Engineer: The target is a PadR N-terminal domain-containing transcription regulator from Amycolatopsis: MRSTREMHRLTAVFLAGDVEARFRAGDLRSATKVHNRRLYPMLTRLLERGWIVDGCDEPSPDEPSPQPYYVLTDIGRRELNRP

The starting nanobody is: QVQLQESGGGLVQPGSSLRLSCAASGFNFGVFSMHWVRQAPGKGPEWVSIINGNGAYTNYATSVKGRFSISRDNPSKTLYLQMNSLRPEDSAVYYCARLHPGGGLEGLFNGDEAYRGQGTQVTVSS

Predicted starting complex, target first:
């Protein structure tokens, strides 16, 4: 399986987090320096693998649109830690 | 490829219940979070609810919390929204959606990684 340098940066952010750490797309963009156009398909691929799952904070007066977050799964953590 | 088809809308009186359904195909349904989004005439889209792939996590907009219940049946690739105690302000076209990973509703209408169906009309007349 081929990984890009950008995908490695993204998965490293997830691995560095605590168990059940929640990441928003903005946090992941800032940490990886990957623009949304490339970042979003990368997140879709991790979802399809079952390596991350998503949730969503409810809208608030300060954030009127849904705010998705992502969490590395046990399966994803195991697969990314394989030597 | 991805196809979503909503049904179950109608014209009802305030206080009524409706159950919406969404048939999904063309993607690995059980892996993705699914959403309900609604749009009233002359207004922007409003997020309503999420359920994650295995159904363990749900959340709702404050305006519908306690009245609406989202569920899914992964073997039949079907998403549901049970709407109770309907109010005139719930009148809208309701969309079943797989939202863009970046969130918000922008992806729903710009065609990137977000997908929605044609929608089903719910009208609650006072």
């Amino acid at each position: 399986m081929r990984s890009t340098r950008e995908m490695h940066r993204l998965t490293a952010v997830f691995l560095a987090g605590d168990v059940e750490a929640r990441f928003r797309a903005g946090d992941l963009r800032s940490a990886t320096k990957v623009h949304n156009r490339r970042l979003y398909p990368m997140l879709t691929r991790l979802l399809e693998r079952g390596w991350i799952v998503d949730g969503c904070d409810e809208p608030s007066p300060d954030e009127p649109s849904p705010q998705p977050y992502y969490v590395l799964t046990d399966i994803g953590r195991r697969e990314l830690n394989r030597p | 490829q991805v196809q979503l088809q909503e049904s179950g809308g109608g014209l009802v009186q305030p206080g009524s219940s409706l159950r919406l359904s969404c048939a999904a195909s063309g993607f690995n349904f059980g892996v993705f979070s699914m959403h309900w989004v609604r749009q009233a005439p002359g207004k922007g889209p409003e997020w309503v609810s999420i359920i994650n792939g295995n159904g363990a996590y749900t959340n709702y907009a404050t305006s519908v919390k306690g009245r609406f219940s989202i569920s899914r049946d992964n073997p039949s690739k079907t998403l549901y929204l049970q709407m109770n105690s309907l109010r005139p302000e719930d009148s809208a076209v309701y969309y079943c959606a797989r939202l863009h990973p970046g969130g918000g509703l922008e992806g729903l209408f710009n065609g990137d990684e977000a997908y929605r169906g044609q929608g089903t009309q719910v009208t609650v007349s006072s």

How does it sit?

Analyst: All structures and binding changes here are computed, not measured. Numbering is sequential along each chain. In CDR1, Val31 and Phe32 rest against the target's helical Thr44, Leu47 and Glu48, while Ser33 hydrogen-bonds to target Asp54. CDR2 lies along the target strand at Gly55 and Cys56, the framework meets the following loop, and CDR3 reaches target Tyr40 and Pro66.

Engineer: What do the binder replacements A56G and E113F do?

Analyst: Ala56 has no steady partner, and Glu113 grazes target Pro41 and Thr44. Predicted binding is about the same. Phe113 packs against target Arg37, Tyr40 and Pro41, but this brings no net gain, and neither replacement is kept.

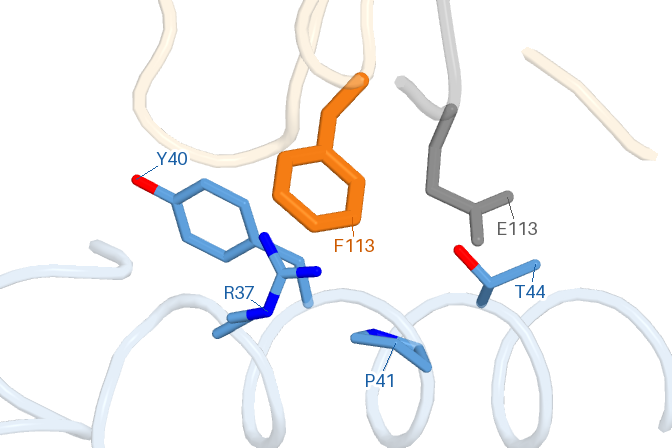
E113F beside target Arg37, Tyr40 and Pro41, with the old side chain gray, the new orange and the target blue. Throughout, dashed lines are the polar contacts of just the one model drawn; the discussion ignores those that don't recur across predictions.

Engineer: And S33M with P101W?

Analyst: Ser33 bonds to target Asp54; Pro101 touches target Tyr40 and Leu43, its backbone hydrogen-bonding to Tyr70. The calculation disfavors this mutant. No reliable pose emerges, perhaps because these sites lack room for larger residues.

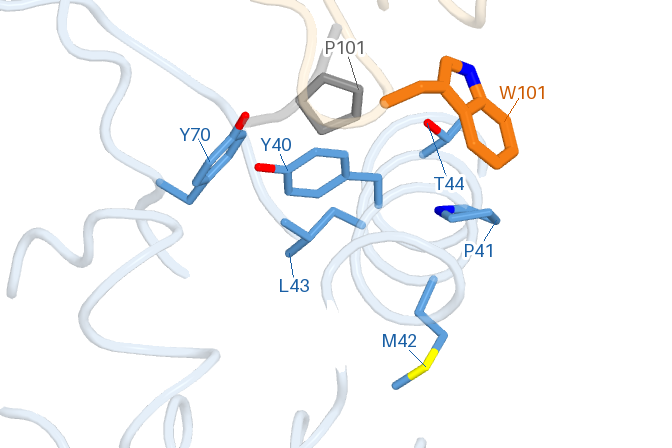
P101W overlaid on the earlier pose, near target Tyr40, Leu43 and Tyr70.

Engineer: What about G103F and E113Y?

Analyst: Gly103 brushes target Pro66 and Pro68, and Glu113 target Pro41 and Thr44. Predicted binding is weaker. The placement is uncertain, so contacts cannot show which ring is responsible.

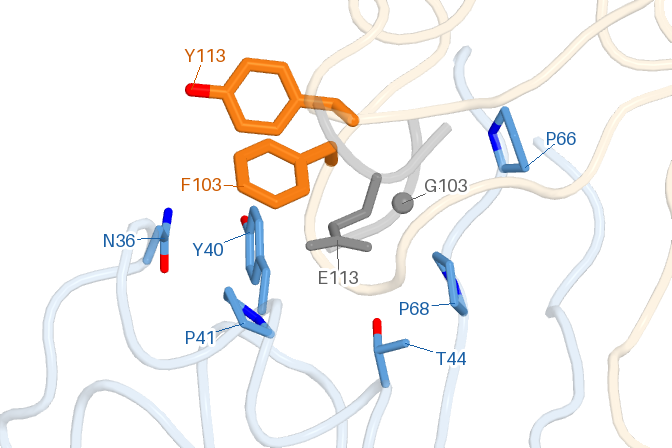
G103F and E113Y overlaid on the earlier pose, near target Tyr40, Pro41 and Pro66.

Engineer: S33R with G103V?

Analyst: These replace the serine bonded to target Asp54 and the glycine beside the target's prolines. The modelled interface deteriorates sharply, with no dependable pose. Arginine could pair with aspartate in principle, but may be too long here.

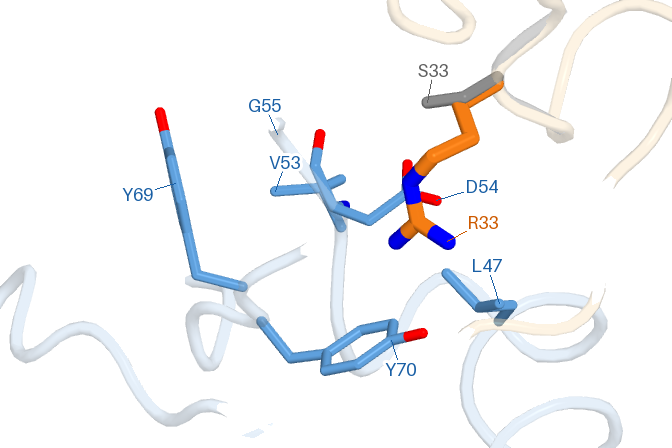
S33R overlaid on the earlier pose, near target Asp54 and Tyr70.

Engineer: How do F32Y, H100G and G103D fare?

Analyst: Phe32 contacts target Thr44 and Glu48, His100 meets target Tyr40, and Gly103 skims the target's prolines. Predicted binding hardly changes. Tyr32 and Asp103 have no stable partners and Gly100 only grazes target Tyr40, so the contacts don't explain this tolerance.

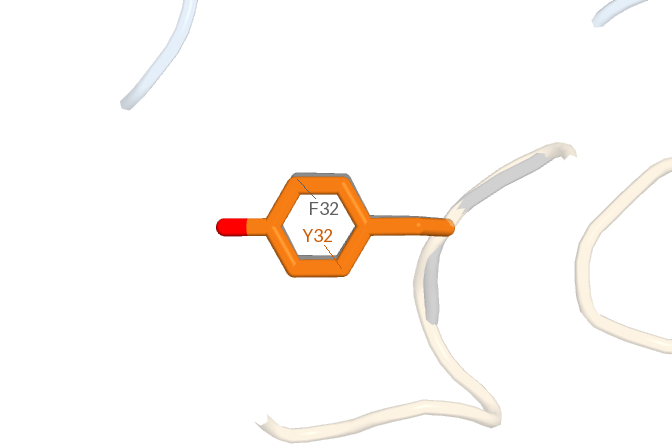
F32Y, with the old binder overlaid on the new pose.

Engineer: And S33Y plus G102E?

Analyst: Ser33 bonds to target Asp54, while Gly102 lightly touches target Ala25, Tyr40, Pro68 and Tyr70. The mutant is predicted to bind more weakly and cannot be placed reliably. Crowding at either site is plausible.

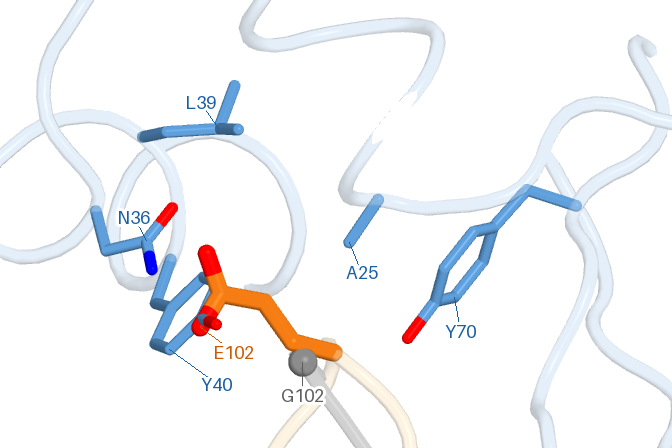
G102E overlaid on the earlier pose, near target Ala25, Tyr40 and Tyr70.

Engineer: What of S33F, I50W and G103I?

Analyst: Ile50 lies against target Gly55 and Cys56; the other two adjoin target Asp54 and the prolines. Predicted binding is much weaker. No convincing pose remains, suggesting too much added bulk.

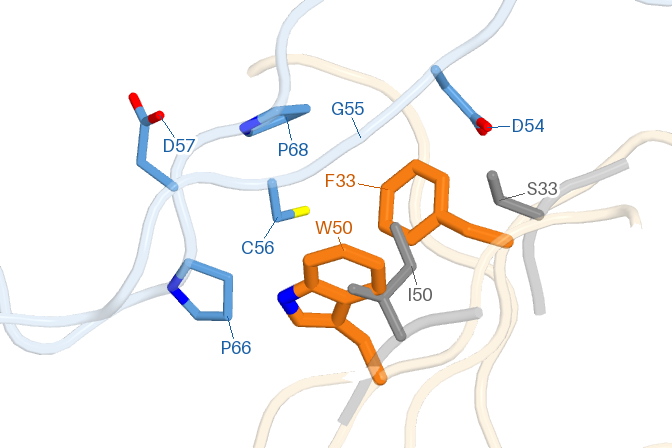
I50W and S33F near target Asp54, Gly55 and Cys56.

Engineer: F32M with S33A?

Analyst: Phe32 starts against target Thr44 and Glu48, with Ser33 bonded to target Asp54. The calculation is roughly indifferent. Met32 meets target Leu47 and Ala33 rests on target Asp54, so smallness may matter more at binder position 33 than the hydroxyl.

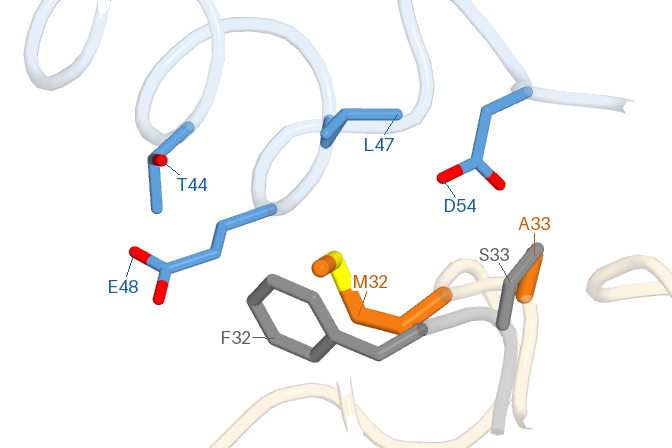
F32M and S33A near target Leu47 and Asp54.

Engineer: What happens with G103R and G104E?

Analyst: Both glycines skim the target around Pro66. The pair is predicted to diminish binding, and the pose is unresolved. Long, charged side chains may suit this proline-rich surface poorly.

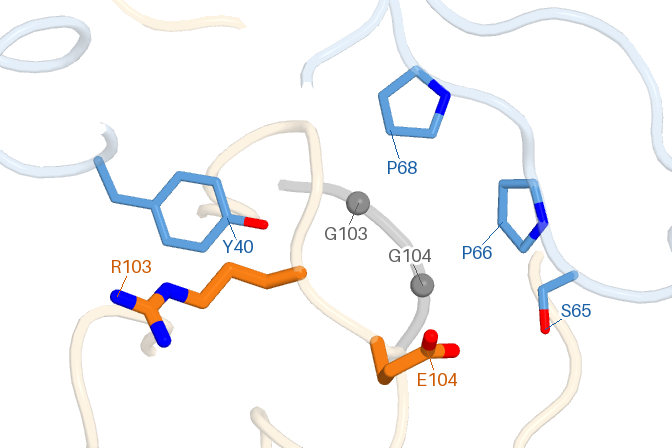
G103R and G104E near target Ser65, Pro66 and Pro68.

Engineer: And G102A, L105V and E113V?

Analyst: Leu105 rests on target Pro66; Gly102 and Glu113 make glancing contacts around target Tyr40 and Pro41. The modelled interface deteriorates. Without a trustworthy pose, the cause stays unclear.

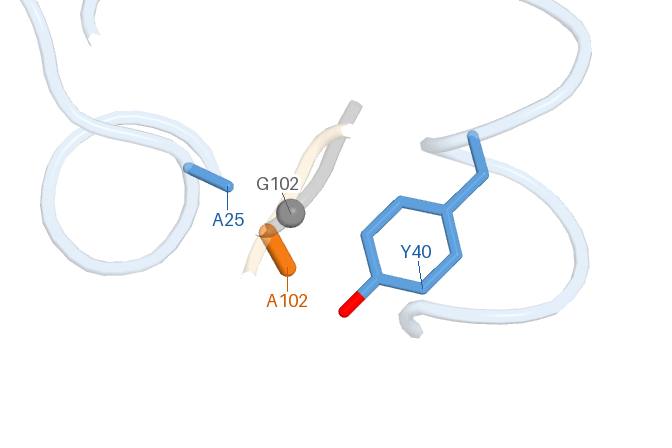
G102A near target Ala25 and Tyr40.

Engineer: How about G104S, G107A and E113F?

Analyst: Gly104 brushes target Ser65 and Pro66, Gly107 has no steady partner, and Glu113 grazes target Pro41 and Thr44. Predicted binding is much stronger, and this mutant replaces the start as the running best.

Phe113 covers target Arg37, Tyr40 and Pro41, whose aliphatic and aromatic surfaces suit a phenyl ring. Binder Phe32 gains target Leu47, and Ser33 adds backbone-mediated hydrogen bonds with target Asp54, though binder Val31, Tyr57 and Asn59 each lose a contact. Ser104 and Ala107 make no lasting contact. Since E113F gives no gain alongside A56G, they may help by shaping CDR3.

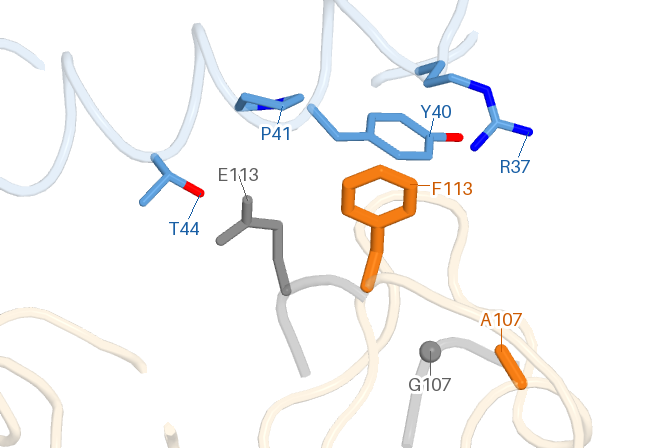
E113F and G107A, with target Arg37, Tyr40 and Pro41.

Engineer: On that design, what do I50V and A56G do?

Analyst: Ile50 contacts target Gly55 and Cys56, while Ala56 holds nothing. The modelled interface improves, and both join the running best. Val50 only brushes target Cys56, and binder Gly56 remains free. Less bulk may ease the fit against the strand, but neither replacement is isolated.

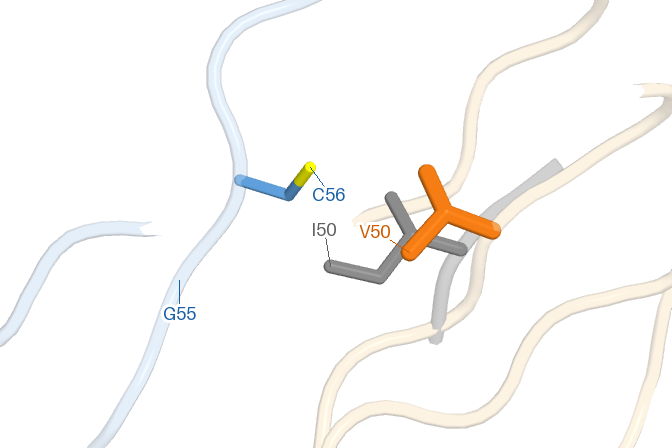
I50V beside target Gly55 and Cys56.

Engineer: And N28E, V50I and R98G?

Analyst: The old residues lightly touch target Glu48, Cys56 and Thr44, respectively. The calculation strongly disfavors the mutant. Ile50 regains its strand packing, but Glu28 and Gly98 lack partners, the pose shifts, and Phe113 loses target Pro41. Extra negative charge near target Glu48, or lost support for CDR3, could contribute.

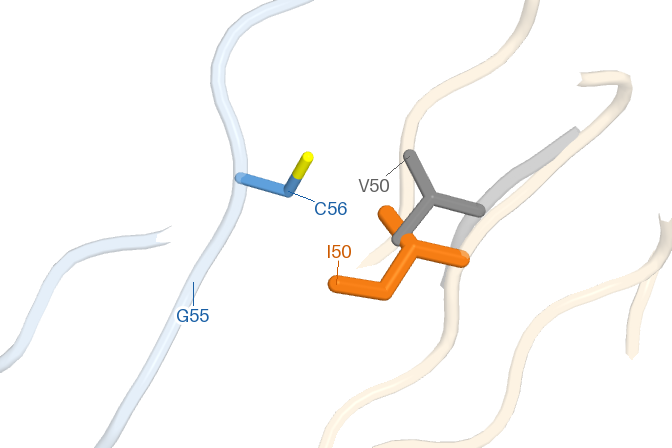
V50I beside target Gly55 and Cys56.

Engineer: What about H100F, G102S and L105I?

Analyst: His100 sits against target Tyr40, Gly102 grazes it, and Leu105 rests on target Pro66. The mutant is predicted to bind far more weakly. Phe100 and Ser102 keep similar contacts, but binder Ile105 and Leu99 lose target Pro66, and binder His35 loses target Cys56. Leucine's shape may matter for covering that proline.

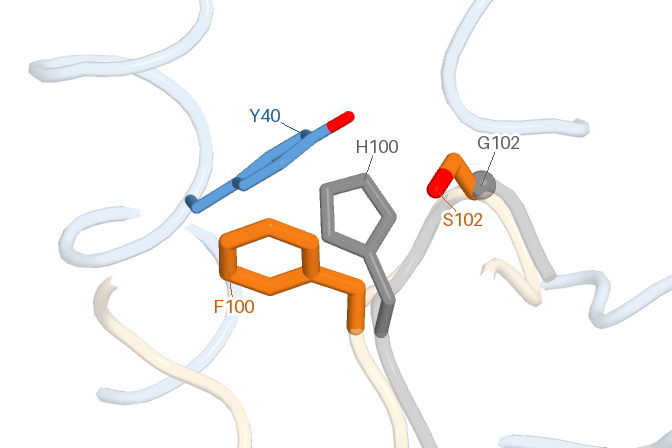
H100F and G102S beside target Tyr40.

Engineer: P101Y with F113S?

Analyst: Both old residues contact target Tyr40, and Phe113 also covers target Arg37 and Pro41. Predicted binding is much weaker. In a shifted pose, Tyr101 hydrogen-bonds to target Tyr40 and Thr44 and reaches Leu47 and Tyr70, while Ser113 holds nothing. The new contacts apparently cannot offset the shift and the lost ring.

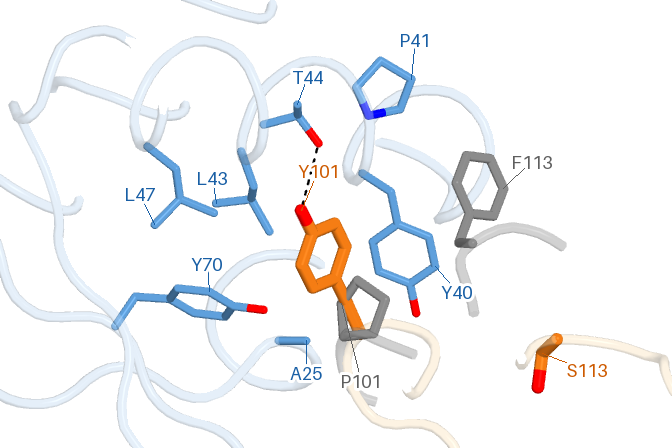
P101Y and F113S near target Tyr40, Pro41 and Thr44.

Engineer: And F32K with H35M?

Analyst: Phe32 leans on target Leu47, and His35 on target Cys56. The modelled interface deteriorates greatly. Neither new residue keeps a partner; binder His100 also loses target Tyr40, and Phe113 loses target Arg37, despite gains around the target's Ser65 to Pro68. Flexible chains may be poor substitutes for this pair of rings.

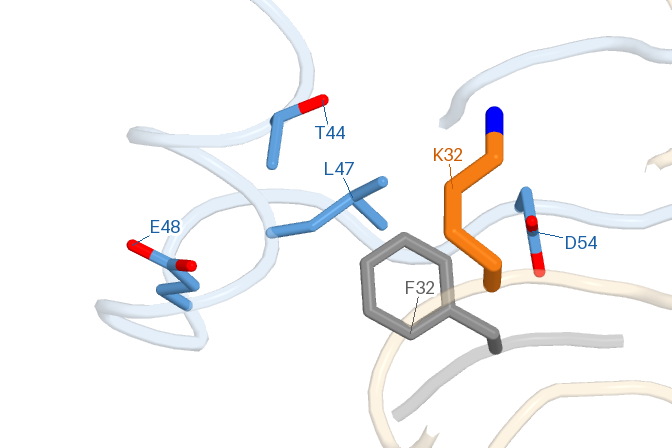
F32K near target Leu47, Glu48 and Asp54.

Engineer: How do F32H, R98H and G102I fare?

Analyst: Phe32 meets target Leu47, Arg98 grazes target Thr44, and Gly102 skims target Ala25, Tyr40 and Pro68. Together the replacements are predicted to diminish binding greatly. All three new residues contact target Tyr40, but the binder shifts and Phe113 loses target Tyr40 and Pro41, probably a poor trade.

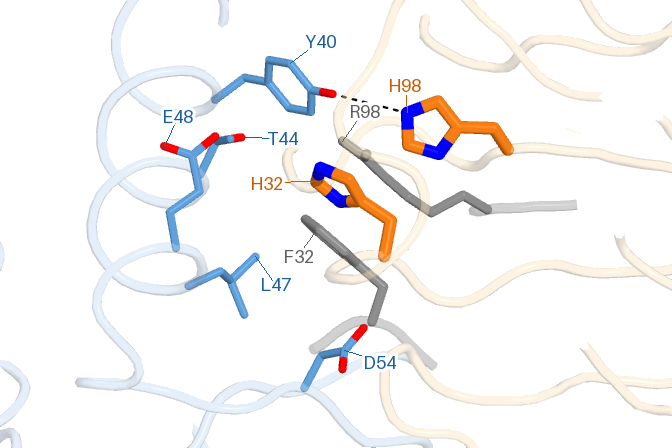
F32H and R98H near target Tyr40, Thr44 and Leu47.

Engineer: N52S plus H100I?

Analyst: Asn52 has no regular partner, and His100 lies against target Tyr40. Predicted binding is far weaker. Ser52 stays free, Ile100 still meets target Tyr40, and binder Val50 and Pro101 gain contacts, so the contacts leave this unexplained.

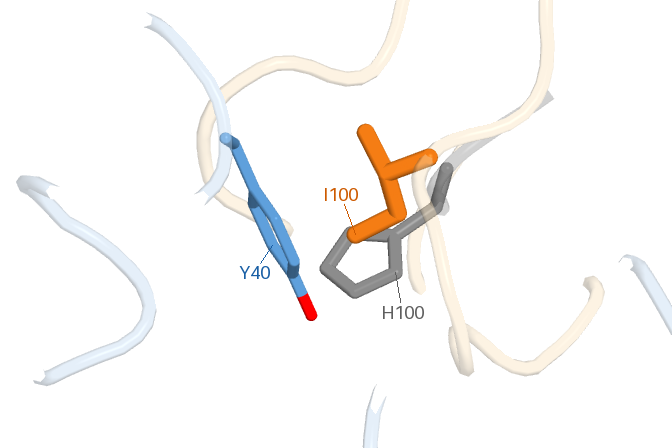
H100I beside target Tyr40.

Engineer: And F32R with G102R?

Analyst: Phe32 rests on target Leu47, and Gly102 lies close to target Ala25, Tyr40 and Pro68. The mutant is heavily disfavored by the calculation and has no reliable pose. Long cationic chains probably fit these largely nonpolar sites badly.

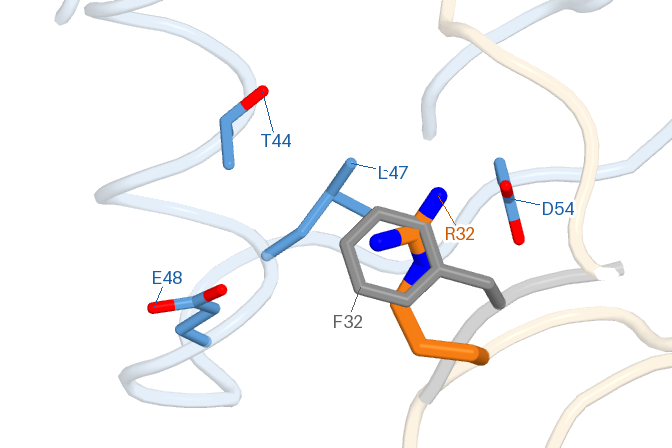
F32R near target Leu47, Glu48 and Asp54.

Engineer: Which design comes out best overall?

Analyst: The one carrying I50V, A56G, G104S, G107A and E113F. It has a confidently modelled interface and is predicted to bind far more tightly than the start: QVQLQESGGGLVQPGSSLRLSCAASGFNFGVFSMHWVRQAPGKGPEWVSVINGNGGYTNYATSVKGRFSISRDNPSKTLYLQMNSLRPEDSAVYYCARLHPGGSLEALFNGDFAYRGQGTQVTVSS

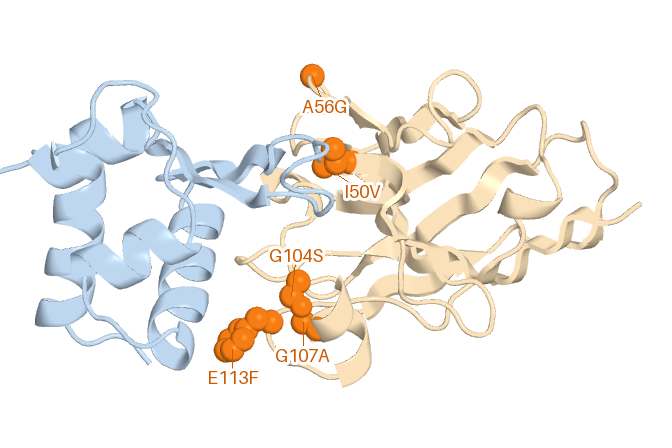
The final complex, target pale blue and binder pale orange, with side chains that differ from the start as orange spheres.

Engineer: So what does this target want from a binder?

Analyst: The predictions favor rings around target Tyr40: binder His100, Pro101 and Phe113, with the phenylalanine also covering target Arg37 and Pro41 and accompanied in CDR3 by Ser104 and Ala107. They favor nonpolar cover for target Pro66 from binder Trp47, Leu99 and Leu105, a hydrophobic residue at binder position 32 for target Leu47, and a small one at 33 for target Asp54. Binder His35 meets target Cys56, with a compact Val50 nearby, and binder Asn59 hydrogen-bonds to target Glu58.

They disfavor mutants with bulk at binder position 33, large aromatics at 101, anything but glycine at 102, or positive charge at 32. Every mutant combines replacements, so these preferences for single positions remain inferences.